User: What surface does this 72-residue minibinder cover on its target, a bacterial GmrSD restriction endonuclease domain-containing protein?

Target: MKRDNDRQTAIILSIETTFEIEHIYARNRNEKENSLTDARNVESLGNKALLEKRINIRASDYRFTDKKKYYEGFTNSKGQIKEGTGVVELLDLTATSADFTENDIIDRYKKMIDR

Starting binder: MKKMTPKQFIDAALKMLIYVLTTDFSKEEKEEIIRLFLDFIKNNKPNFSEEDKKEVEEIEAFLERMLEFLNQ

Here is the predicted structure of the unmutated complex.
């Protein structure tokens, strides 16, 4: 028991310290656009991903089309390289989707649950 | 573990759930992690307020359903 818990504890602490819960469809996007037919979808697992805290701070309020560069990484106007996420699934989303909307939340939830 | 407040624990639990759901783990790896995390929930839940227990129990129920799907 103690040794099994040591591995999980290390995983939990690493995740808790490294990542935040990213709302792919930002909470404030619905407040500004009033575009979700069911506002509870903003808190669906289909709308949530892990994202490095360093990126989440910069990207959290932006629309998905604007978030893409923060996920992918970019060079800012001062020539500084801002590294993107290591979260492969978010990179896959940026590569395959122009936007992320309520139907995408619903579809992603089904995919995550394998339904 | 002793420093983790109920809110920190619930936040970590949700992060862990998302991690398992979005990472390319094998079926066996997912099951192992879920079972260990359910053990953590059960061991820590008696110390929570009734409101925090309800939040943790929702996560716990979801993890138990995931184990059910993985074993089908």
């Amino acid at each position: 028991m103690k040794r099994d818990n040591d591995r999980q504890t290390a995983i939990i602490l690493s995740i808790e310290t490294t990542f935040e819960i990213e709302h792919i469809y930002a909470r404030n996007r619905n407040e500004k656009e009033n575009s979700l037919t069911d506002a509870r979808n903003v808190e669906s697992l289909g709308n949530k991903a892990l994202l490095e805290k360093r990126i989440n701070i910069r990207a959290s309020d932006y629309r998905f089309t604007d978030k893409k560069k923060y996920y992918e990484g970019f060079t800012n106007s001062k020539g500084q390289i801002k590294e993107g996420t290591g979260v492969v699934e978010l990179l896959d989303l940026t590569a395959t989707s122009a936007d992320f909307t309520e139907n995408d939340i619903i579809d992603r939830y089904k995919k995550m649950i394998d339904r | 573990m002793k420093k983790m407040t109920p809110k920190q624990f619930i936040d970590a639990a949700l992060k862990m759930l998302i991690y398992v759901l979005t990472t390319d783990f094998s079926k066996e790896e997912k099951e192992e992690i879920i079972r260990l995390f359910l053990d953590f929930i059960k061991n820590n839940k008696p110390n929570f307020s009734e409101e925090d227990k309800k939040e943790v129990e929702e996560i716990e129920a979801f993890l138990e359903r995931m184990l059910e799907f993985l074993n089908q």

Reply: It covers a largely hydrophobic surface formed by the target's helical I12, I15, L45 and M112 and its strand residues I21, A49 and L50, with charged E16, K48 and R115 alongside. The binder's first helix supplies most of the contact, helped by the other two. All structures and binding outcomes here are computed, with no measurements behind them.

User: The first mutant is L14K, in helix 1, where the binder's leucine rests against target I21. What is the verdict?

Reply: Highly beneficial, by prediction, so it becomes the working design. K14 still lies against I21, and binder M16, L21 and F37 gain contacts with target I12, L45 and I15, respectively. Lysine may suit this site because its carbon chain covers I21 while its charged end can stay in water.

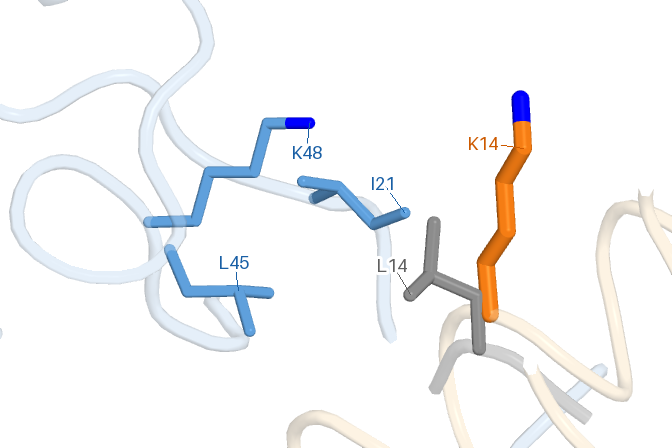
L14K is shown with target I21, L45 and K48, the old side chain in gray, the new one in orange and the target residues in blue. Dashes in these pictures mark polar contacts in a single prediction; a bond that most other predictions lack is treated as absent in the text.

User: Binder A12 grazes target E16, I34 has no lasting target contact, and F62 sits against target L45 and I113. If the working design acquires A12L, I34L and F62T, which way would binding move?

Reply: Upward, the prediction says, and all three edits are carried forward. L12 reaches target I12 and E16, while neither L34 nor T62 keeps steady contact. Binder Y19 and I33 pick up target I11, although binder K15 loses a salt bridge to E16. Extra hydrophobic coverage from L12 is a plausible cause, but the edits are not separated.

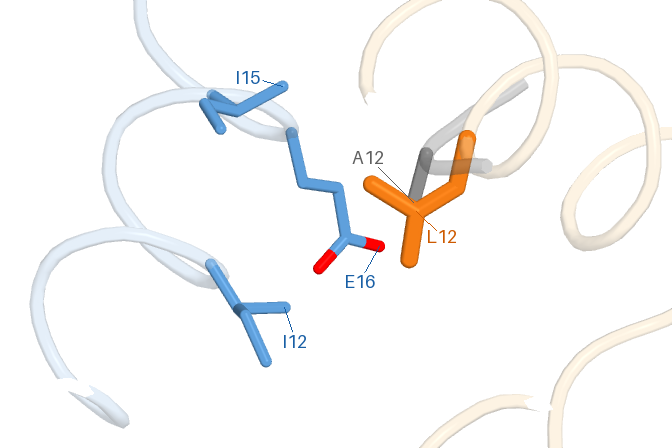
A12L is shown with target I12, I15 and E16.

User: In helix 2, binder L36 leans on target Q8 and I12. Does L36I impair binding?

Reply: No, predicted binding is left intact, and the working design stays as it is. Isoleucine meets the same residues, though binder Y19 loses touch with target I11. The site seems to accept either branching pattern in a hydrophobic side chain of this size.

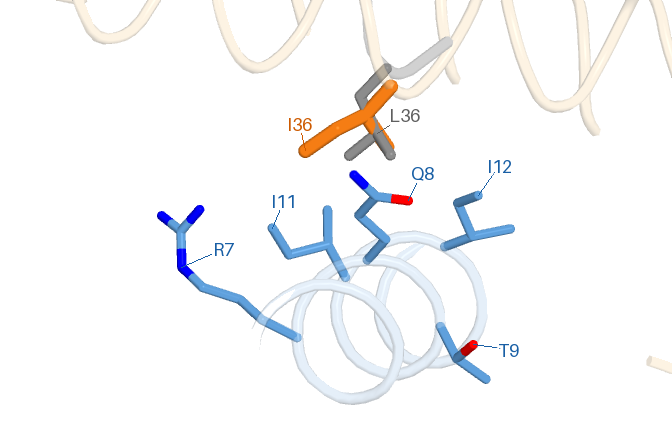
L36I is shown with target R7, Q8, T9, I11 and I12.

User: Binder I18 nestles among target I21, K48, A49 and L50. Binder T22 skims target residues including E89 and M112, and L36 meets Q8 and I12. What is the impact of I18Y, T22S and L36W?

Reply: Predicted binding strength decreases sharply, and the edits are dropped. The mutant cannot be placed reliably on the target, so its contacts are unknown. Large aromatic rings may not fit where the aliphatic side chains sit, but no single edit can be blamed.

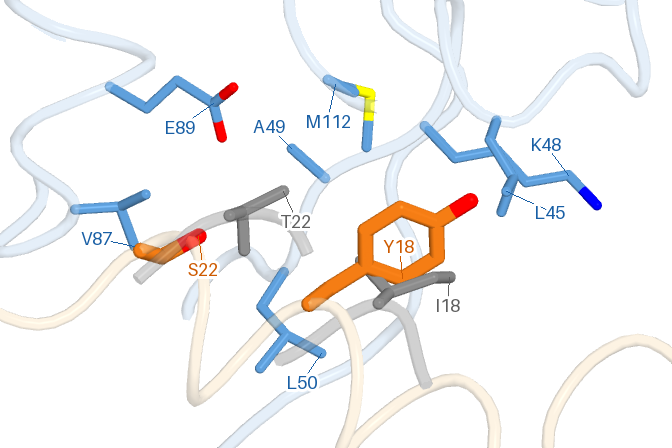
I18Y and T22S are shown with target residues including K48, A49, L50, E89 and M112.

User: M1, at the binder's N-terminus, brushes target I12 and E16. Does M1L improve recognition?

Reply: No, modelled recognition is essentially unaffected, so M1 stays. The leucine settles against target I12 and L13, while binder Y19 loses target I11. A contact made by a potentially mobile chain end may be worth little.

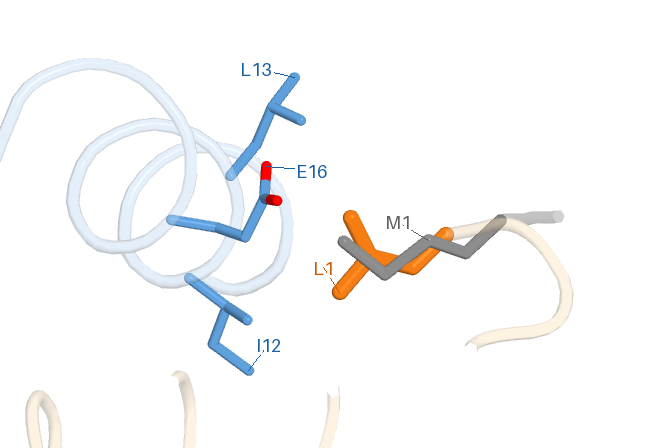
M1L is shown with target I12, L13 and E16.

User: Binder Y19 lies against target I11, I15 and L50, loop residue D24 just reaches target R115, and E55 in helix 3 has no regular target partner. Which way do Y19F, D24P and E55A shift affinity?

Reply: Neither way; affinity is expected to stay about level, and none is kept. F19 holds I15 and L50 but gives up I11, while P24 and A55 make no sustained contact. The ring probably does most of the work at position 19.

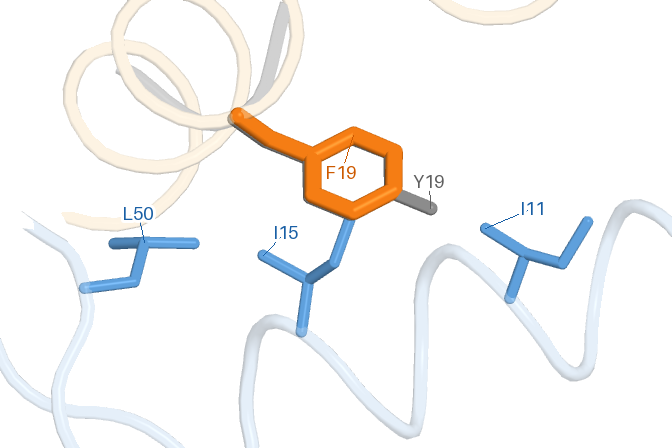
Y19F is shown with target I11, I15 and L50.

User: Binder K14 rests on target I21. What is the verdict on reversing its charge with K14E?

Reply: Neutral in the prediction, so K14 remains. Glutamate keeps the I21 contact and also lies against target K48, forming a salt bridge that brings no evident benefit. Since either charge serves, the earlier gain over leucine probably reflects a polar tip on a carbon stem more than positive charge itself.

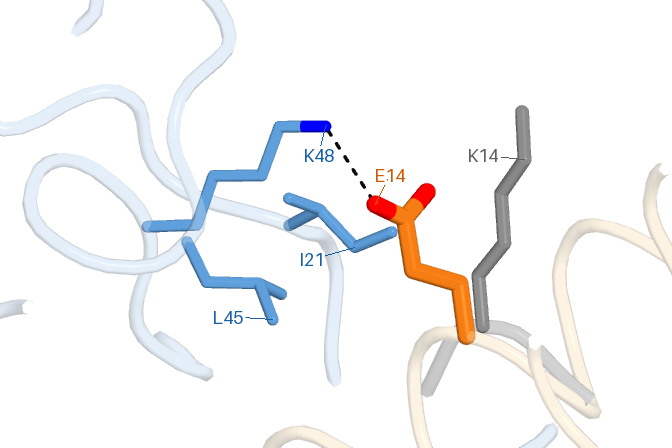
K14E is shown with target I21, L45 and K48.

User: Binder K15 lies across target I15, I21 and L50 and hydrogen-bonds to the backbone of E16 and F19. Binder T22 makes only glancing contacts, and F40 covers target I12. Where would binding move with K15G, T22S and F40G?

Reply: Steeply downward, by prediction, and the mutant is set aside. No dependable bound arrangement emerges. The glycines remove two interface side chains and may also loosen both helices. T22S appears in both mutants that cannot be placed, so a contribution from it cannot be excluded.

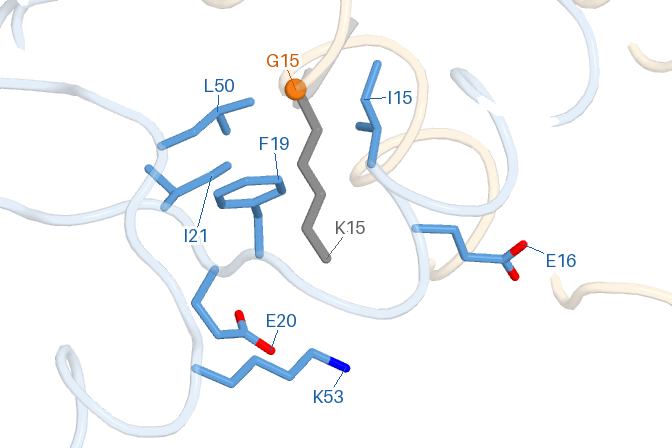
K15G is overlaid on the earlier design's pose, with target I15, E16, F19, E20, I21, L50 and K53.

User: Binder D11 sits near the similarly charged target E20, K30 grazes target R115, and E68 has no stable target contact. Do D11N, K30E and E68A improve recognition?

Reply: Yes, predicted recognition improves, and all three join the working design. N11 lightly touches target I21, E30 forms a salt bridge with R115, and A68 stays off the interface. Binder K15 regains its salt bridge to target E16, and the backbone of binder V20 hydrogen-bonds to R115. Better charge matching at positions 11 and 30 is a likely explanation, though each edit's share is unknown.

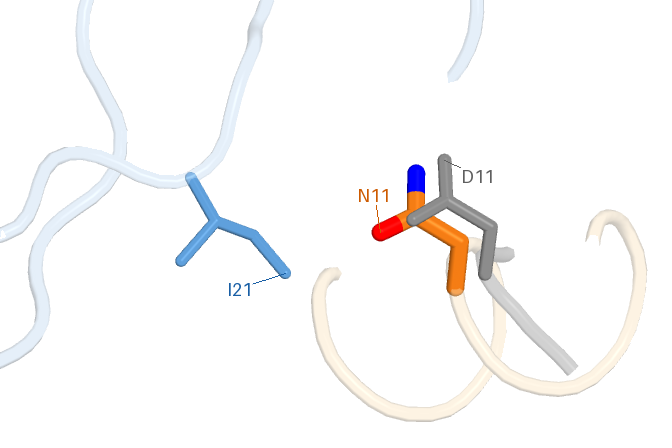
D11N is shown with target I21.

User: Binder I18 fits against target I21, K48, A49 and L50. Does I18N alone impair binding?

Reply: Yes, predicted binding is severely impaired, so I18 is retained. N18 has no persistent target contact, and the binder docks differently. Asparagine is fairly close in size but polar, and burying its amide against this nonpolar strand patch is probably costly. That points to I18 as an anchor.

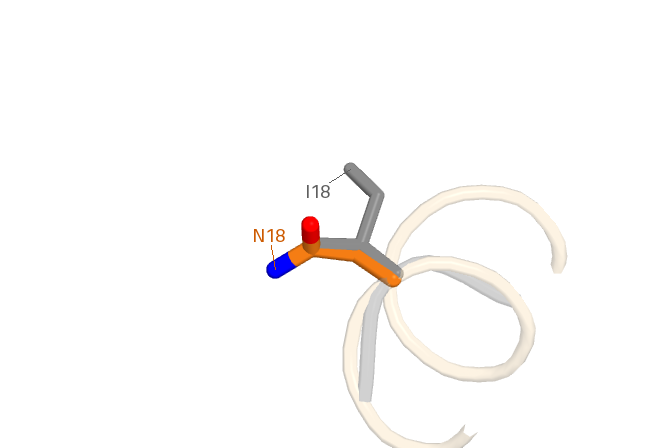
I18N is shown with the old binder overlaid on the mutant's pose, with no target residue near enough to draw.

User: Binder F40, in helix 2, covers target I12. What is the impact of F40L on binding strength?

Reply: Computed binding strength decreases, and F40 stays. Leucine still reaches I12, but binder M16 loses its contact there, and binder K15 switches its salt bridge from target E16 to E20. The broader phenyl ring may support the surrounding hydrophobic cluster better than leucine can.

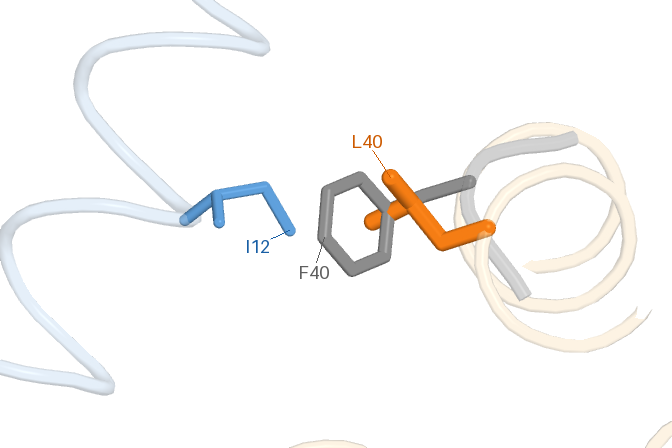
F40L is shown with target I12.

User: Binder N11 only brushes target I21. Does N11S confer better recognition?

Reply: No, recognition is predicted to be about the same, and N11 is kept. Serine touches I21 just as lightly. Either small, uncharged polar residue seems adequate here, and both avoid putting a negative charge near target E20.

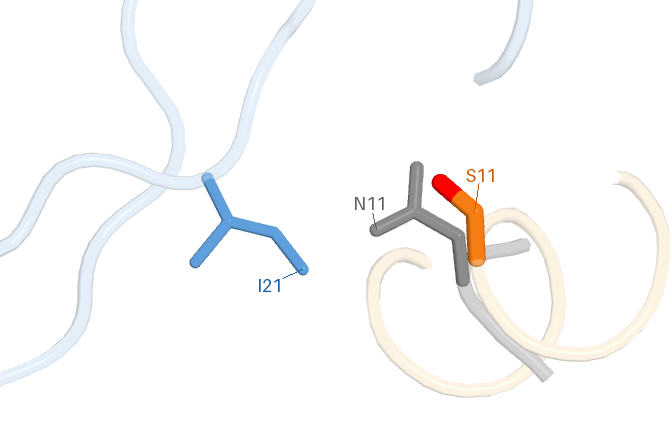
N11S is shown with target I21.

User: Binder K14, L21 and F40 rest on target I21, M112 and I12, respectively. In which direction do K14G, L21E and F40Y shift affinity?

Reply: Downward; expected affinity drops a long way, and the edits are discarded. G14 scarcely reaches I21, while E21 and Y40 keep their partners and binder M4 gains target E16. The contacts alone hardly explain so large a loss. Glycine may weaken helix 1, and the new carboxylate and hydroxyl may be poorly suited to nonpolar neighbours, but these effects cannot be told apart.

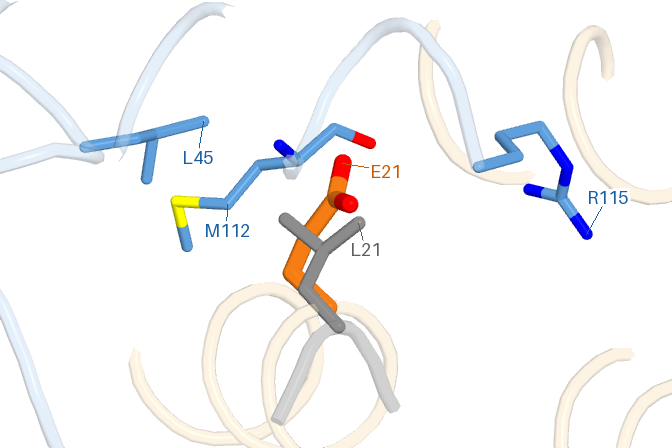
L21E is shown with target L45, M112 and R115.

User: Binder K15 contacts target I15, I21 and L50, bonds to the backbone of E16 and F19, and pairs with the charge of E16, while lying near target K53. What is the verdict on K15I?

Reply: Neutral, as modelled, so K15 stays. The isoleucine keeps only target I21 and L50. Perhaps hydrophobic contact and relief from repulsion by K53 offset the lost polar bonds. An elaborate bonding network need not be indispensable.

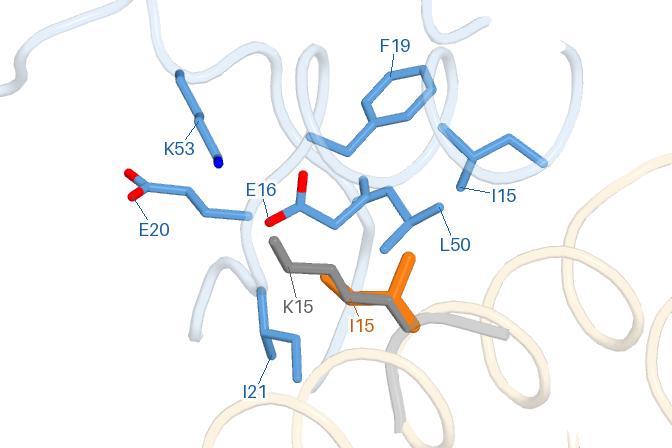
K15I is shown with target I15, E16, F19, E20, I21, L50 and K53.

User: Binder Y19 still meets target I11, I15 and L50. If the working design takes Y19F by itself, where would binding move?

Reply: Probably nowhere; predicted binding stays flat, and Y19 remains. Phenylalanine again keeps I15 and L50 and loses I11. With the edit now isolated, the hydroxyl appears dispensable.

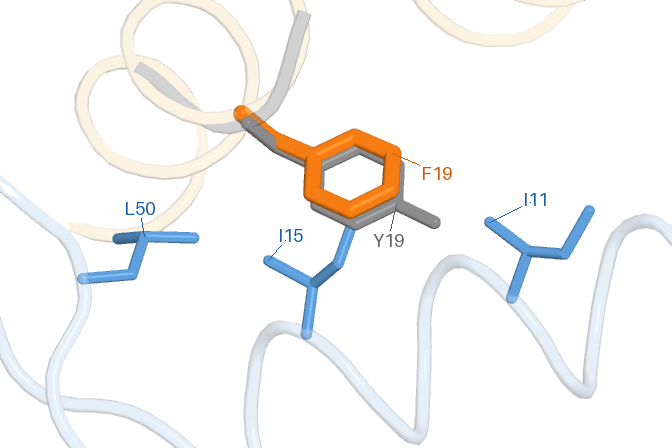
Y19F is shown beside target I11, I15 and L50.

User: Binder L12 touches target I12 and E16, V20 bonds through its backbone to target R115, and F37 covers target I12 and I15. Do L12K, V20E and F37R impair binding?

Reply: Yes, modelled binding is greatly impaired, and none is adopted. K12 keeps only E16, R37 keeps only I12, and E20 preserves the backbone bond. Binder L36 and F40 also lose target I12. Together, the added charges probably disrupt the hydrophobic cluster around that residue.

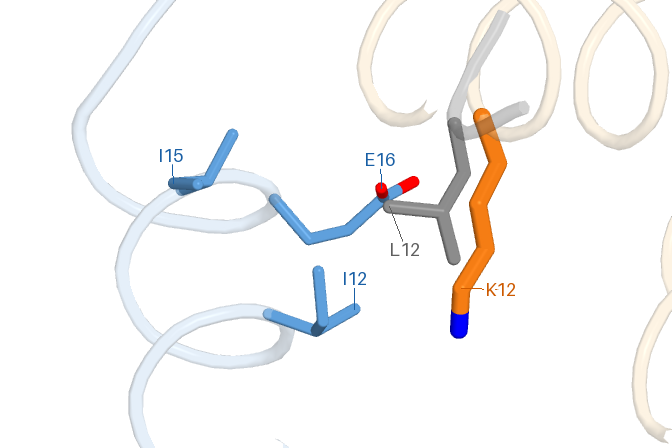
L12K is shown with target I12, I15 and E16.

User: Binder I18 occupies the target's strand patch around I21 and L50, Y19 meets target I11, I15 and L50, and E32 skims target Q8. What impact do I18Q, Y19I and E32P have?

Reply: Predicted binding strength falls sharply, so the working design is unchanged. The binder sits differently, with Q18 lacking steady contact, I19 on target I12 and L13, and P32 grazing target L45. This resembles I18N, suggesting another lost anchor, although removing the ring at 19 or putting proline in helix 2 could also contribute.

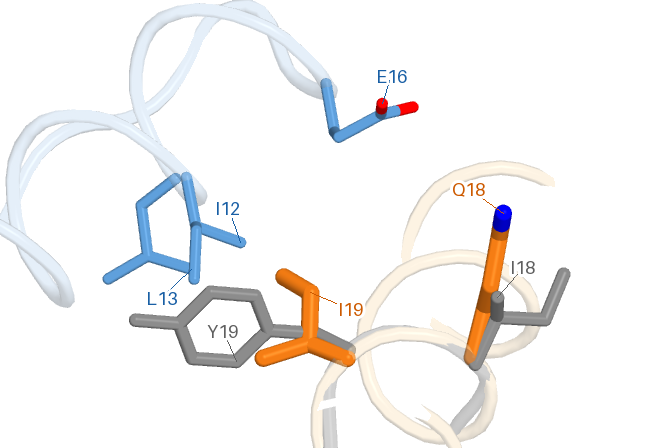
I18Q and Y19I are shown with target I12, L13 and E16, the old binder overlaid on the mutant's pose.

User: Which design comes out best, and what does this target want from a binder?

Reply: The best carries D11N, A12L, L14K, K30E, I34L, F62T and E68A. It is predicted to bind far better than the start, with a confidently modelled interface.

Final binder: MKKMTPKQFINLAKKMLIYVLTTDFSKEEEEEILRLFLDFIKNNKPNFSEEDKKEVEEIEATLERMLAFLNQ

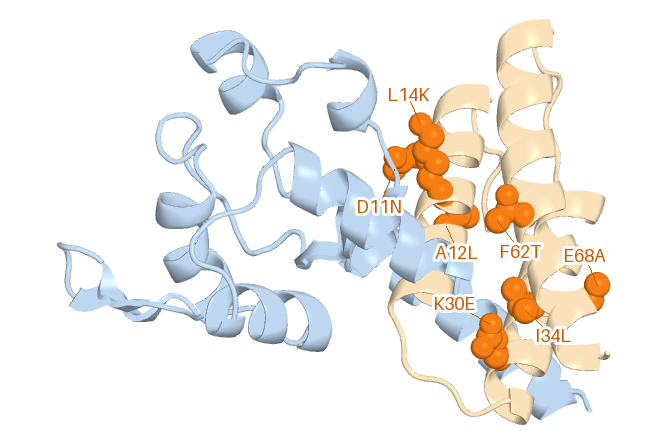
The whole final complex is shown with the target pale blue, the binder pale orange and side chains that differ from the start as orange spheres.

The predictions favor a hydrophobic centre, most clearly binder I18 against target I21, A49 and L50, and phenylalanine over leucine at binder position 40 against target I12. Nonpolar residues at binder positions 12, 21 and 37 also look useful, though that evidence comes from combined edits. Position 19 accepts tyrosine or phenylalanine, 36 leucine or isoleucine, and 15 lysine or isoleucine.

Around that centre, they favor a long, polar-tipped side chain at binder position 14 and, less certainly, an uncharged residue at 11 and an acidic one at 30 facing target R115. They argue against a polar residue at 18 and, from combined edits only, against oversized rings at 18 and 36, charges in the hydrophobic patches, and glycine or proline in the contacting helices.